Researcher: How does a helical minibinder cover a surface where oily and aromatic side chains lie among charged ones? The target is the ATP-binding protein of a bacterial branched-chain amino acid ABC transporter.

Target sequence: MLELTNLESGYELLQVLWGVSLRVDEGEFVALLGPNGAGKTTTLRTIAGFLSPIRGDVTFQGRSIGDAAPSAVSRMGIGFVSETLNLFPAMTVHENLLVGAYAVKDKRQIAATRDLVFELFPRLHERRDQLAGTLSGGERKMLAIGRGLMPSPSLLLVDEPSLGLAPMATLATFAALKALRERGVTILLVEQNVNTTLHLVDRAYVLEQGRIVLEGTGTELLGNSHVQEAYLGI

Starting binder: MIERLFREVRRLFRRLRRKRRRSYHDESEIESIFYVERLFAIIAEIGDDDDEETRRLAEKVLRQIIERLERLLRQ

Predicted complex (target, then binder):
Amino acid sequence: MLELTNLESGYELLQVLWGVSLRVDEGEFVALLGPNGAGKTTTLRTIAGFLSPIRGDVTFQGRSIGDAAPSAVSRMGIGFVSETLNLFPAMTVHENLLVGAYAVKDKRQIAATRDLVFELFPRLHERRDQLAGTLSGGERKMLAIGRGLMPSPSLLLVDEPSLGLAPMATLATFAALKALRERGVTILLVEQNVNTTLHLVDRAYVLEQGRIVLEGTGTELLGNSHVQEAYLGI
Amino acid sequence: MIERLFREVRRLFRRLRRKRRRSYHDESEIESIFYVERLFAIIAEIGDDDDEETRRLAEKVLRQIIERLERLLRQ
Repeated sequence: MLELTNLESGYELLQVLWGVSLRVDEGEFVALLGPNGAGKTTTLRTIAGFLSPIRGDVTFQGRSIGDAAPSAVSRMGIGFVSETLNLFPAMTVHENLLVGAYAVKDKRQIAATRDLVFELFPRLHERRDQLAGTLSGGERKMLAIGRGLMPSPSLLLVDEPSLGLAPMATLATFAALKALRERGVTILLVEQNVNTTLHLVDRAYVLEQGRIVLEGTGTELLGNSHVQEAYLGI
Repeated sequence: MIERLFREVRRLFRRLRRKRRRSYHDESEIESIFYVERLFAIIAEIGDDDDEETRRLAEKVLRQIIERLERLLRQ
């Protein structure tokens, strides 16, 4: 499904990724973990087409996409739920969801996906006619995820959805991602919350200073001495 | 008229592209710009054949894009 091969990437004067290799198979729920500044967001931005690789490659469904523009990446079925959310605060919850489906021509598909979003996030259904600008931070993140689902992506990239959320909102967000995975959605999740994330995902990578330092199943990494000492406080 | 909104968006993007060449450290701003640029490209394919509700949504979105771009240009 997705493969990064010795990916080097960054910004005009600052290289952030120093040879990142990782794989996400169809139907997998994979996490990219690590401290702030390790390159987690830069990895997602490079996959999504906002940054071009300096070296290495990004392949999706067997095709190189490293030089693809964000619009082309999106048309290939890669959704990106960025930390910045990019919601339209003067439009309603329902209208923000419909914006996510703007390229979808099948109205039955739009309605079915919207119903799924409301099933995953009942609070959004309750507030569907409310302006997005009046939502709580947690509700805005739920809406951003819901909007990202509206085009029915084959791969969903999610950038730190738990950041700044209270514990209950964090649990609700992770429960929704788990439900999506159970429905066969392929997910690459960037997270700082190591313990909770490792119990949730199929596999994870640990990124430190622009390099993958560990890979394994959630169970394997929970038992890893570096992970326990550096991220779990054991 | 929706055509006036399209013209305004195109004008604002041209100005922002010139400004963006000098800004090396506004990565979240760059993401916001690309998101609205992609959305605008999709909306620009709307013709007279689309229903009235689709066109109304497009107008709302175009007005929000204009507001977003104007805000970014003031920074």

Modeller: It has to bury nonpolar surface without stranding polar groups. All structures and binding effects here are computed, not measured. Each variant is compared with the reference, the best design so far.

Researcher: What does Y24F/E27K do to the binder?

Modeller: Predicted affinity holds steady, so the reference stays. Binder position 24 loses target Glu12, while position 27 trades target Tyr11 for the like-charged Arg45. Neither original contact seems essential.

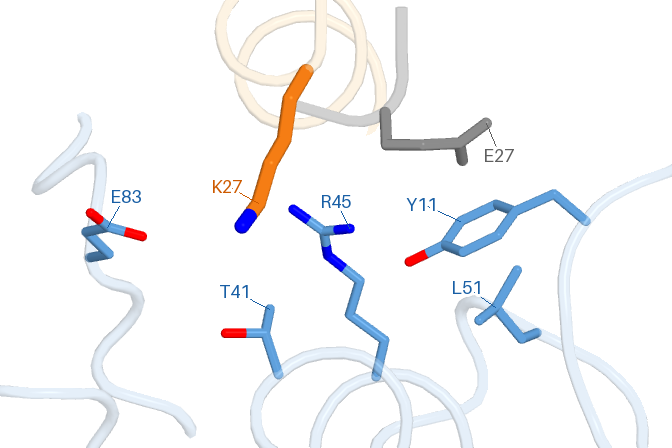
E27K near target Tyr11 and Arg45, with the old side chain gray, the new one orange and target residues blue. Dashes in these pictures mark polar contacts in a single prediction; some don't hold up in repeat predictions, and the text doesn't count them.

Researcher: And V61E?

Modeller: It comes out far behind in the prediction. Binder Val61 rests against target Met91. The variant cannot be placed reliably, so its contacts are unknown, but burying a charge there is plausibly costly.

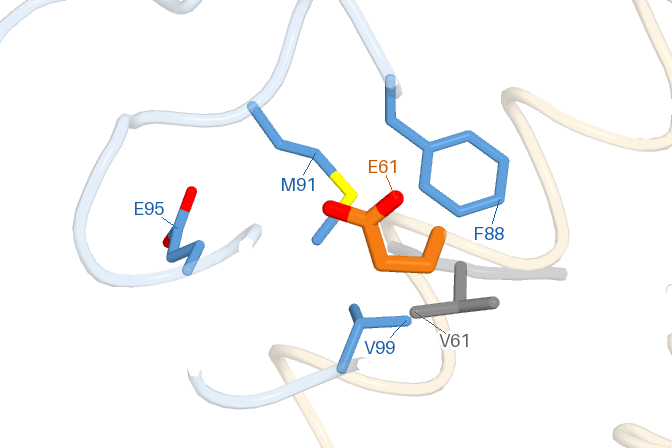
V61E laid onto the earlier design's pose, near target Phe88, Met91 and Glu95.

Researcher: What about Y35T?

Modeller: Predicted affinity falls. Binder Tyr35 lies against target Asn86, Phe88 and Arg147, hydrogen-bonding to the arginine. Threonine reaches only Asn86, and its hydrogen bond there apparently cannot replace what the long aromatic side chain supplies.

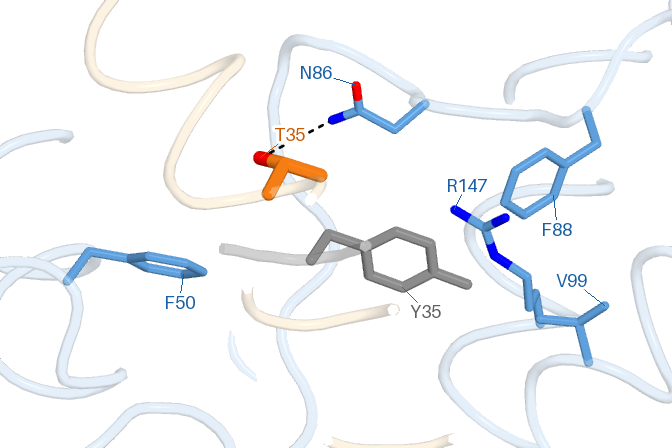
Y35T with target Asn86, Phe88 and Arg147.

Researcher: How does F34I fare?

Modeller: It comes out level in the prediction and is not kept. Isoleucine preserves the contact with target Phe50 and adds Pro70, suggesting that this position does not require a ring.

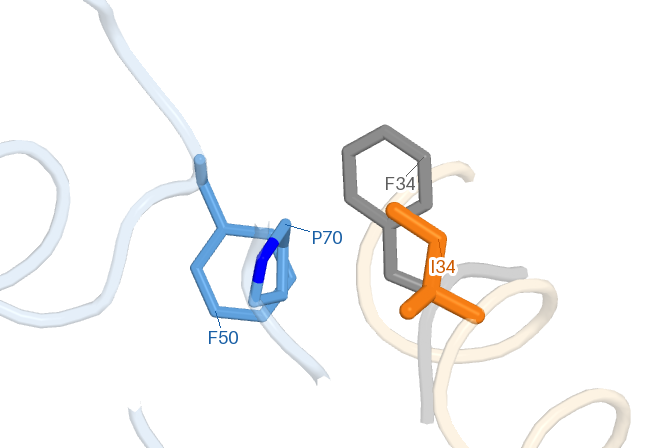
F34I beside target Phe50 and Pro70.

Researcher: And the pair E27V/E31R?

Modeller: Predicted affinity is about the same. Binder position 27 lets go of target Tyr11. Position 31 exchanges a salt bridge to target Arg45 for one to Glu83, while staying near Arg45's positive charge. Gains and losses may cancel.

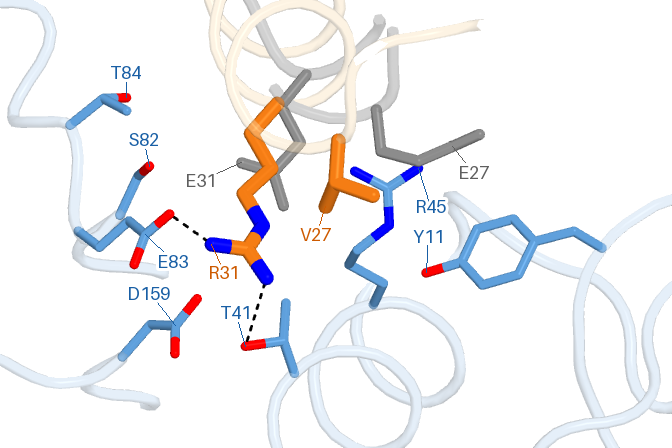
E27V/E31R with target Tyr11, Arg45 and Glu83.

Researcher: What does Q64M change?

Modeller: The complex is predicted to be about as stable as before. Methionine keeps glutamine's contacts with target Phe88 and Met91 and adds Ala90, without evident benefit. The starting design remains the reference.

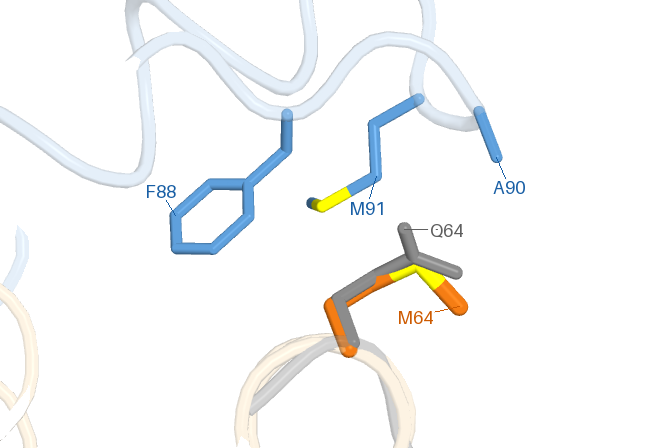
Q64M against target Phe88, Ala90 and Met91.

Researcher: What about L57V?

Modeller: That swap is predicted to destabilize the complex. Binder Leu57 nestles against target Glu95, Leu98 and Tyr102, whereas valine only grazes Met91, Leu98 and Val99. It is probably too short to fill the space.

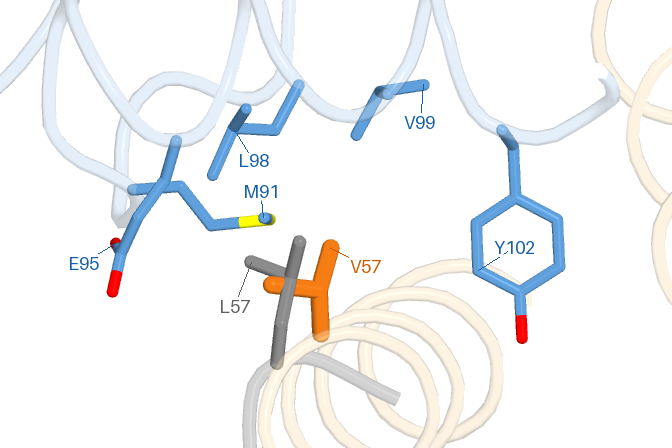
L57V among target Met91, Leu98, Val99 and Tyr102.

Researcher: And I43V?

Modeller: It comes out behind in the prediction. Both side chains touch target Tyr102, so the contacts offer no clear explanation. Having one carbon fewer may loosen the fit.

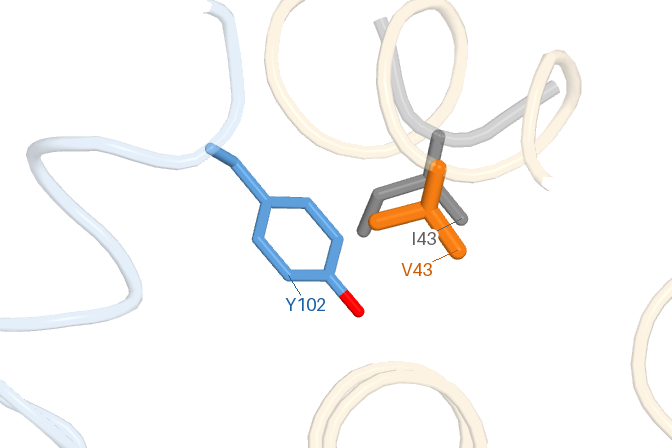
I43V beside target Tyr102.

Researcher: How does T54Q fare?

Modeller: Predicted affinity rises, and this variant becomes the reference. Binder Thr54 hydrogen-bonds to target Tyr102 through its own backbone. Glutamine instead bonds to that tyrosine's backbone, still lying against the residue. Binder Ile46, Leu57 and Ala58 gain contacts with target Ala103, Val99 and Tyr102, respectively, so the longer amide may help seat this region.

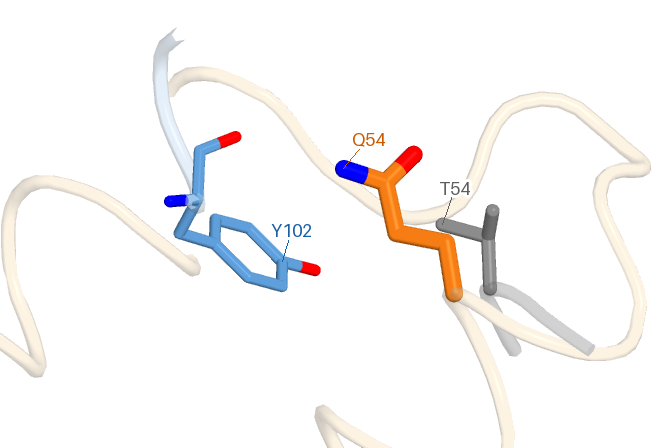
T54Q beside target Tyr102.

Researcher: What does L57Q do on that background?

Modeller: Predicted affinity falls sharply. Leucine touches target Glu95, Leu98, Val99 and Tyr102, and glutamine retains only Tyr102. Together with the valine result, this suggests that the position needs both reach and nonpolar character.

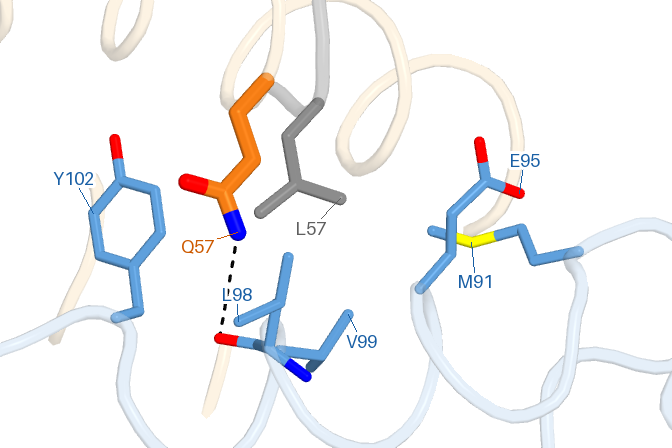
L57Q among target Glu95, Leu98, Val99 and Tyr102.

Researcher: And F34E?

Modeller: It comes out ahead in the prediction and joins T54Q in the reference. Glutamate still leans on target Phe50 and forms a salt bridge with target Arg45, which binder Glu31 gives up as it engages target Thr84. Since isoleucine makes no difference here, the charge pairing probably supplies the gain.

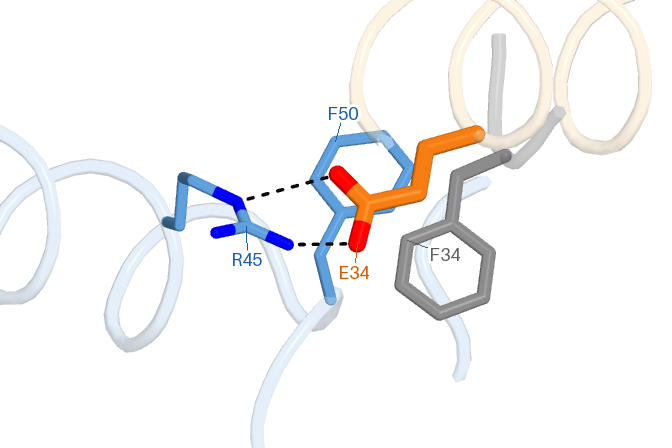
F34E with target Arg45 and Phe50.

Researcher: What about L39V?

Modeller: Predicted affinity hardly moves, and leucine stays. Binder Leu39 sits against target Phe88 and Val99, which valine merely brushes. A new contact between binder Val61 and target Val99 may compensate.

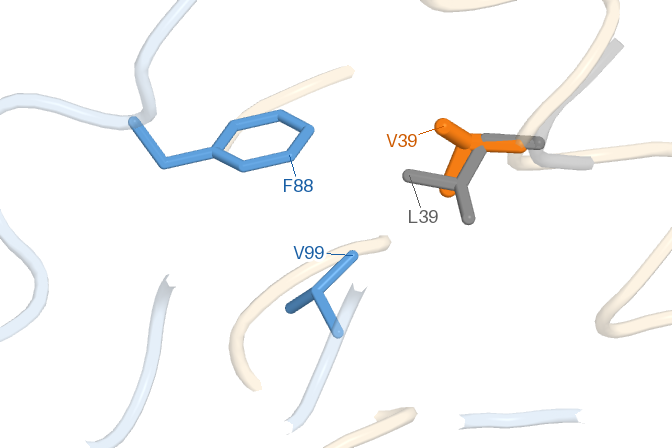
L39V near target Phe88 and Val99.

Researcher: How does E31N compare?

Modeller: It ties with the reference in the prediction and is not adopted. Binder Glu31 hydrogen-bonds to target Thr84 but sits near the target's negative Asp159. Asparagine only skims target Arg45, Thr84 and Asn86, so relief from repulsion may offset the lost bond.

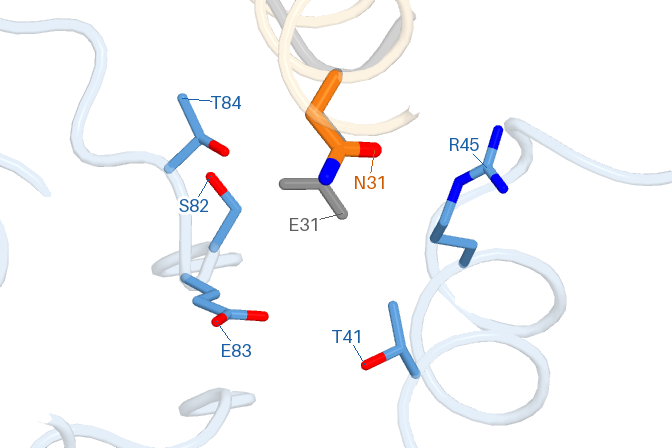
E31N near target Arg45, Glu83 and Thr84.

Researcher: And R68S?

Modeller: This swap is predicted to destabilize the complex. Binder Arg68 hydrogen-bonds to the backbone of target Leu87 and lies along Phe88. Serine makes no lasting contact, presumably because it cannot span the gap.

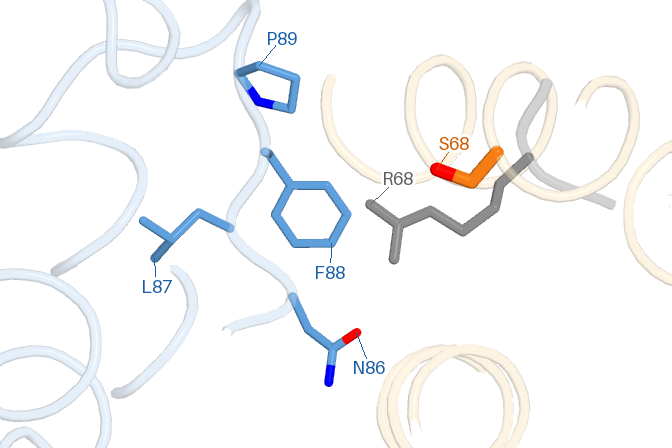
R68S with target Leu87 and Phe88.

Researcher: What happens with Y35R/E45K?

Modeller: The variant comes out far behind in the prediction. Binder Arg35 touches target Phe50 and bonds to Ser82, abandoning tyrosine's contacts with Asn86, Phe88 and Arg147. Binder position 45 loses its salt bridge to target Arg75, and binder Glu34 loses its own to target Arg45. Either swap could contribute.

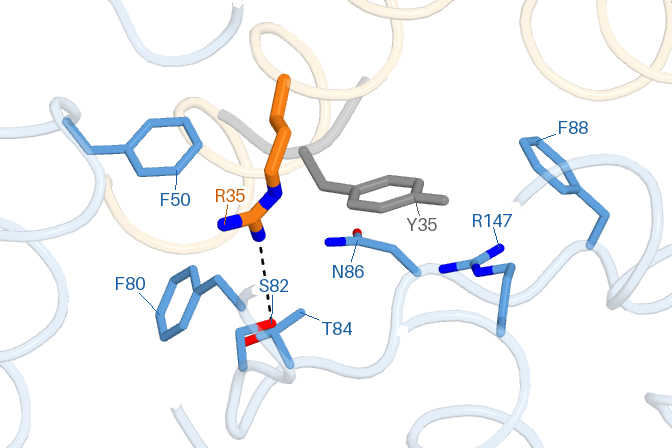
Y35R among target Phe50, Ser82, Phe88 and Arg147.

Researcher: What about A58I?

Modeller: Predicted affinity falls. Alanine and isoleucine both touch target Tyr102, and binder Arg38 loses target Ser71. The contacts leave the cause unclear, though the branched side chain may crowd the tyrosine and shift the binder.

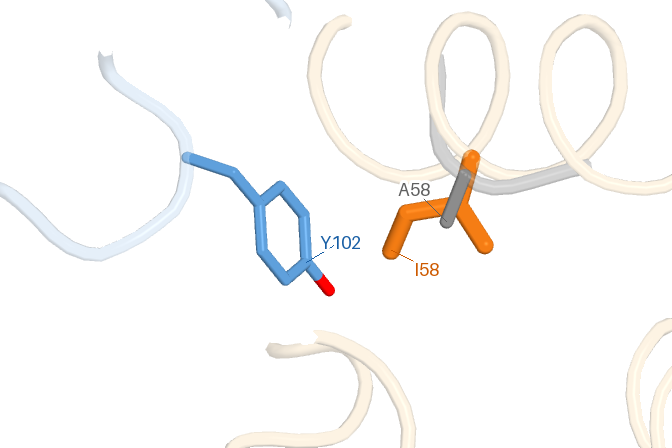
A58I beside target Tyr102.

Researcher: And E31S/R38K?

Modeller: The pair is predicted to stabilize the complex and is carried forward. Binder Ser31 still touches target Thr84, now hydrogen-bonds to Asn86, and puts no negative charge near Asp159. Binder Lys38 meets target Phe50, Pro70 and Ser71, as arginine does. Shedding repulsion while retaining a hydrogen bond could explain the gain, but neither swap can be credited alone.

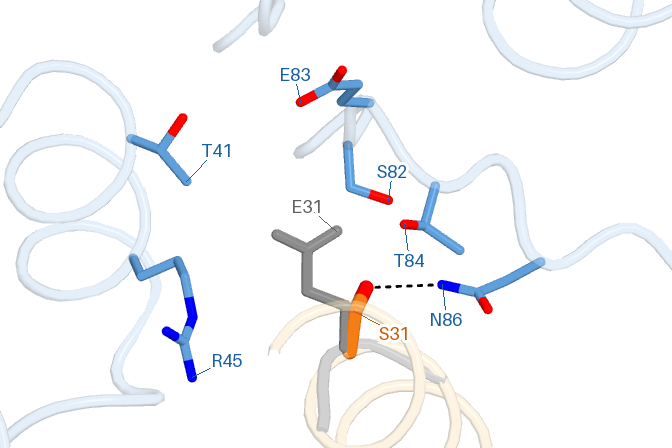
E31S near target Thr84 and Asn86.

Researcher: Which design is best overall?

Modeller: The one carrying E31S/F34E/R38K/T54Q. It comes out far ahead of the start in the prediction, with a confidently modelled interface.

Its sequence: MIERLFREVRRLFRRLRRKRRRSYHDESEISSIEYVEKLFAIIAEIGDDDDEEQRRLAEKVLRQIIERLERLLRQ

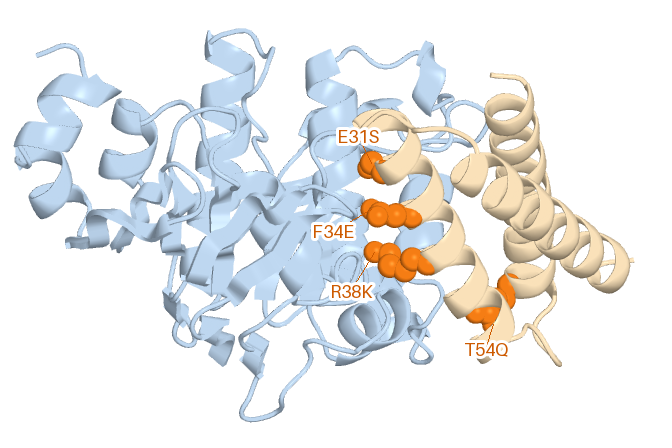
The whole final complex, with the target pale blue, the binder pale orange and side chains that differ from the start as orange spheres.

Researcher: So what does this target want from a binder?

Modeller: The predictions favor a closely fitted nonpolar core: binder Leu57 against target Leu98 and Val99, binder Val61 against target Phe88 and Met91, and binder Ile43 and a small Ala58 beside target Tyr102. They also favor side chains long enough to both pack and hydrogen-bond, with binder Tyr35 reaching target Arg147, and binder Gln54 and Arg68 reaching the target backbone at Tyr102 and Leu87.

On the polar flank, they favor glutamate at binder position 34 facing target Arg45, and binder Ser31 together with Lys38. Binder Glu45 may be worth keeping opposite target Arg75. Binder positions 24, 27, 39 and 64 tolerate the swaps tried. The predictions argue against shortening 35, 43, 57 or 68, adding bulk at 58, and placing a polar side chain at 57 or a negative charge at 61.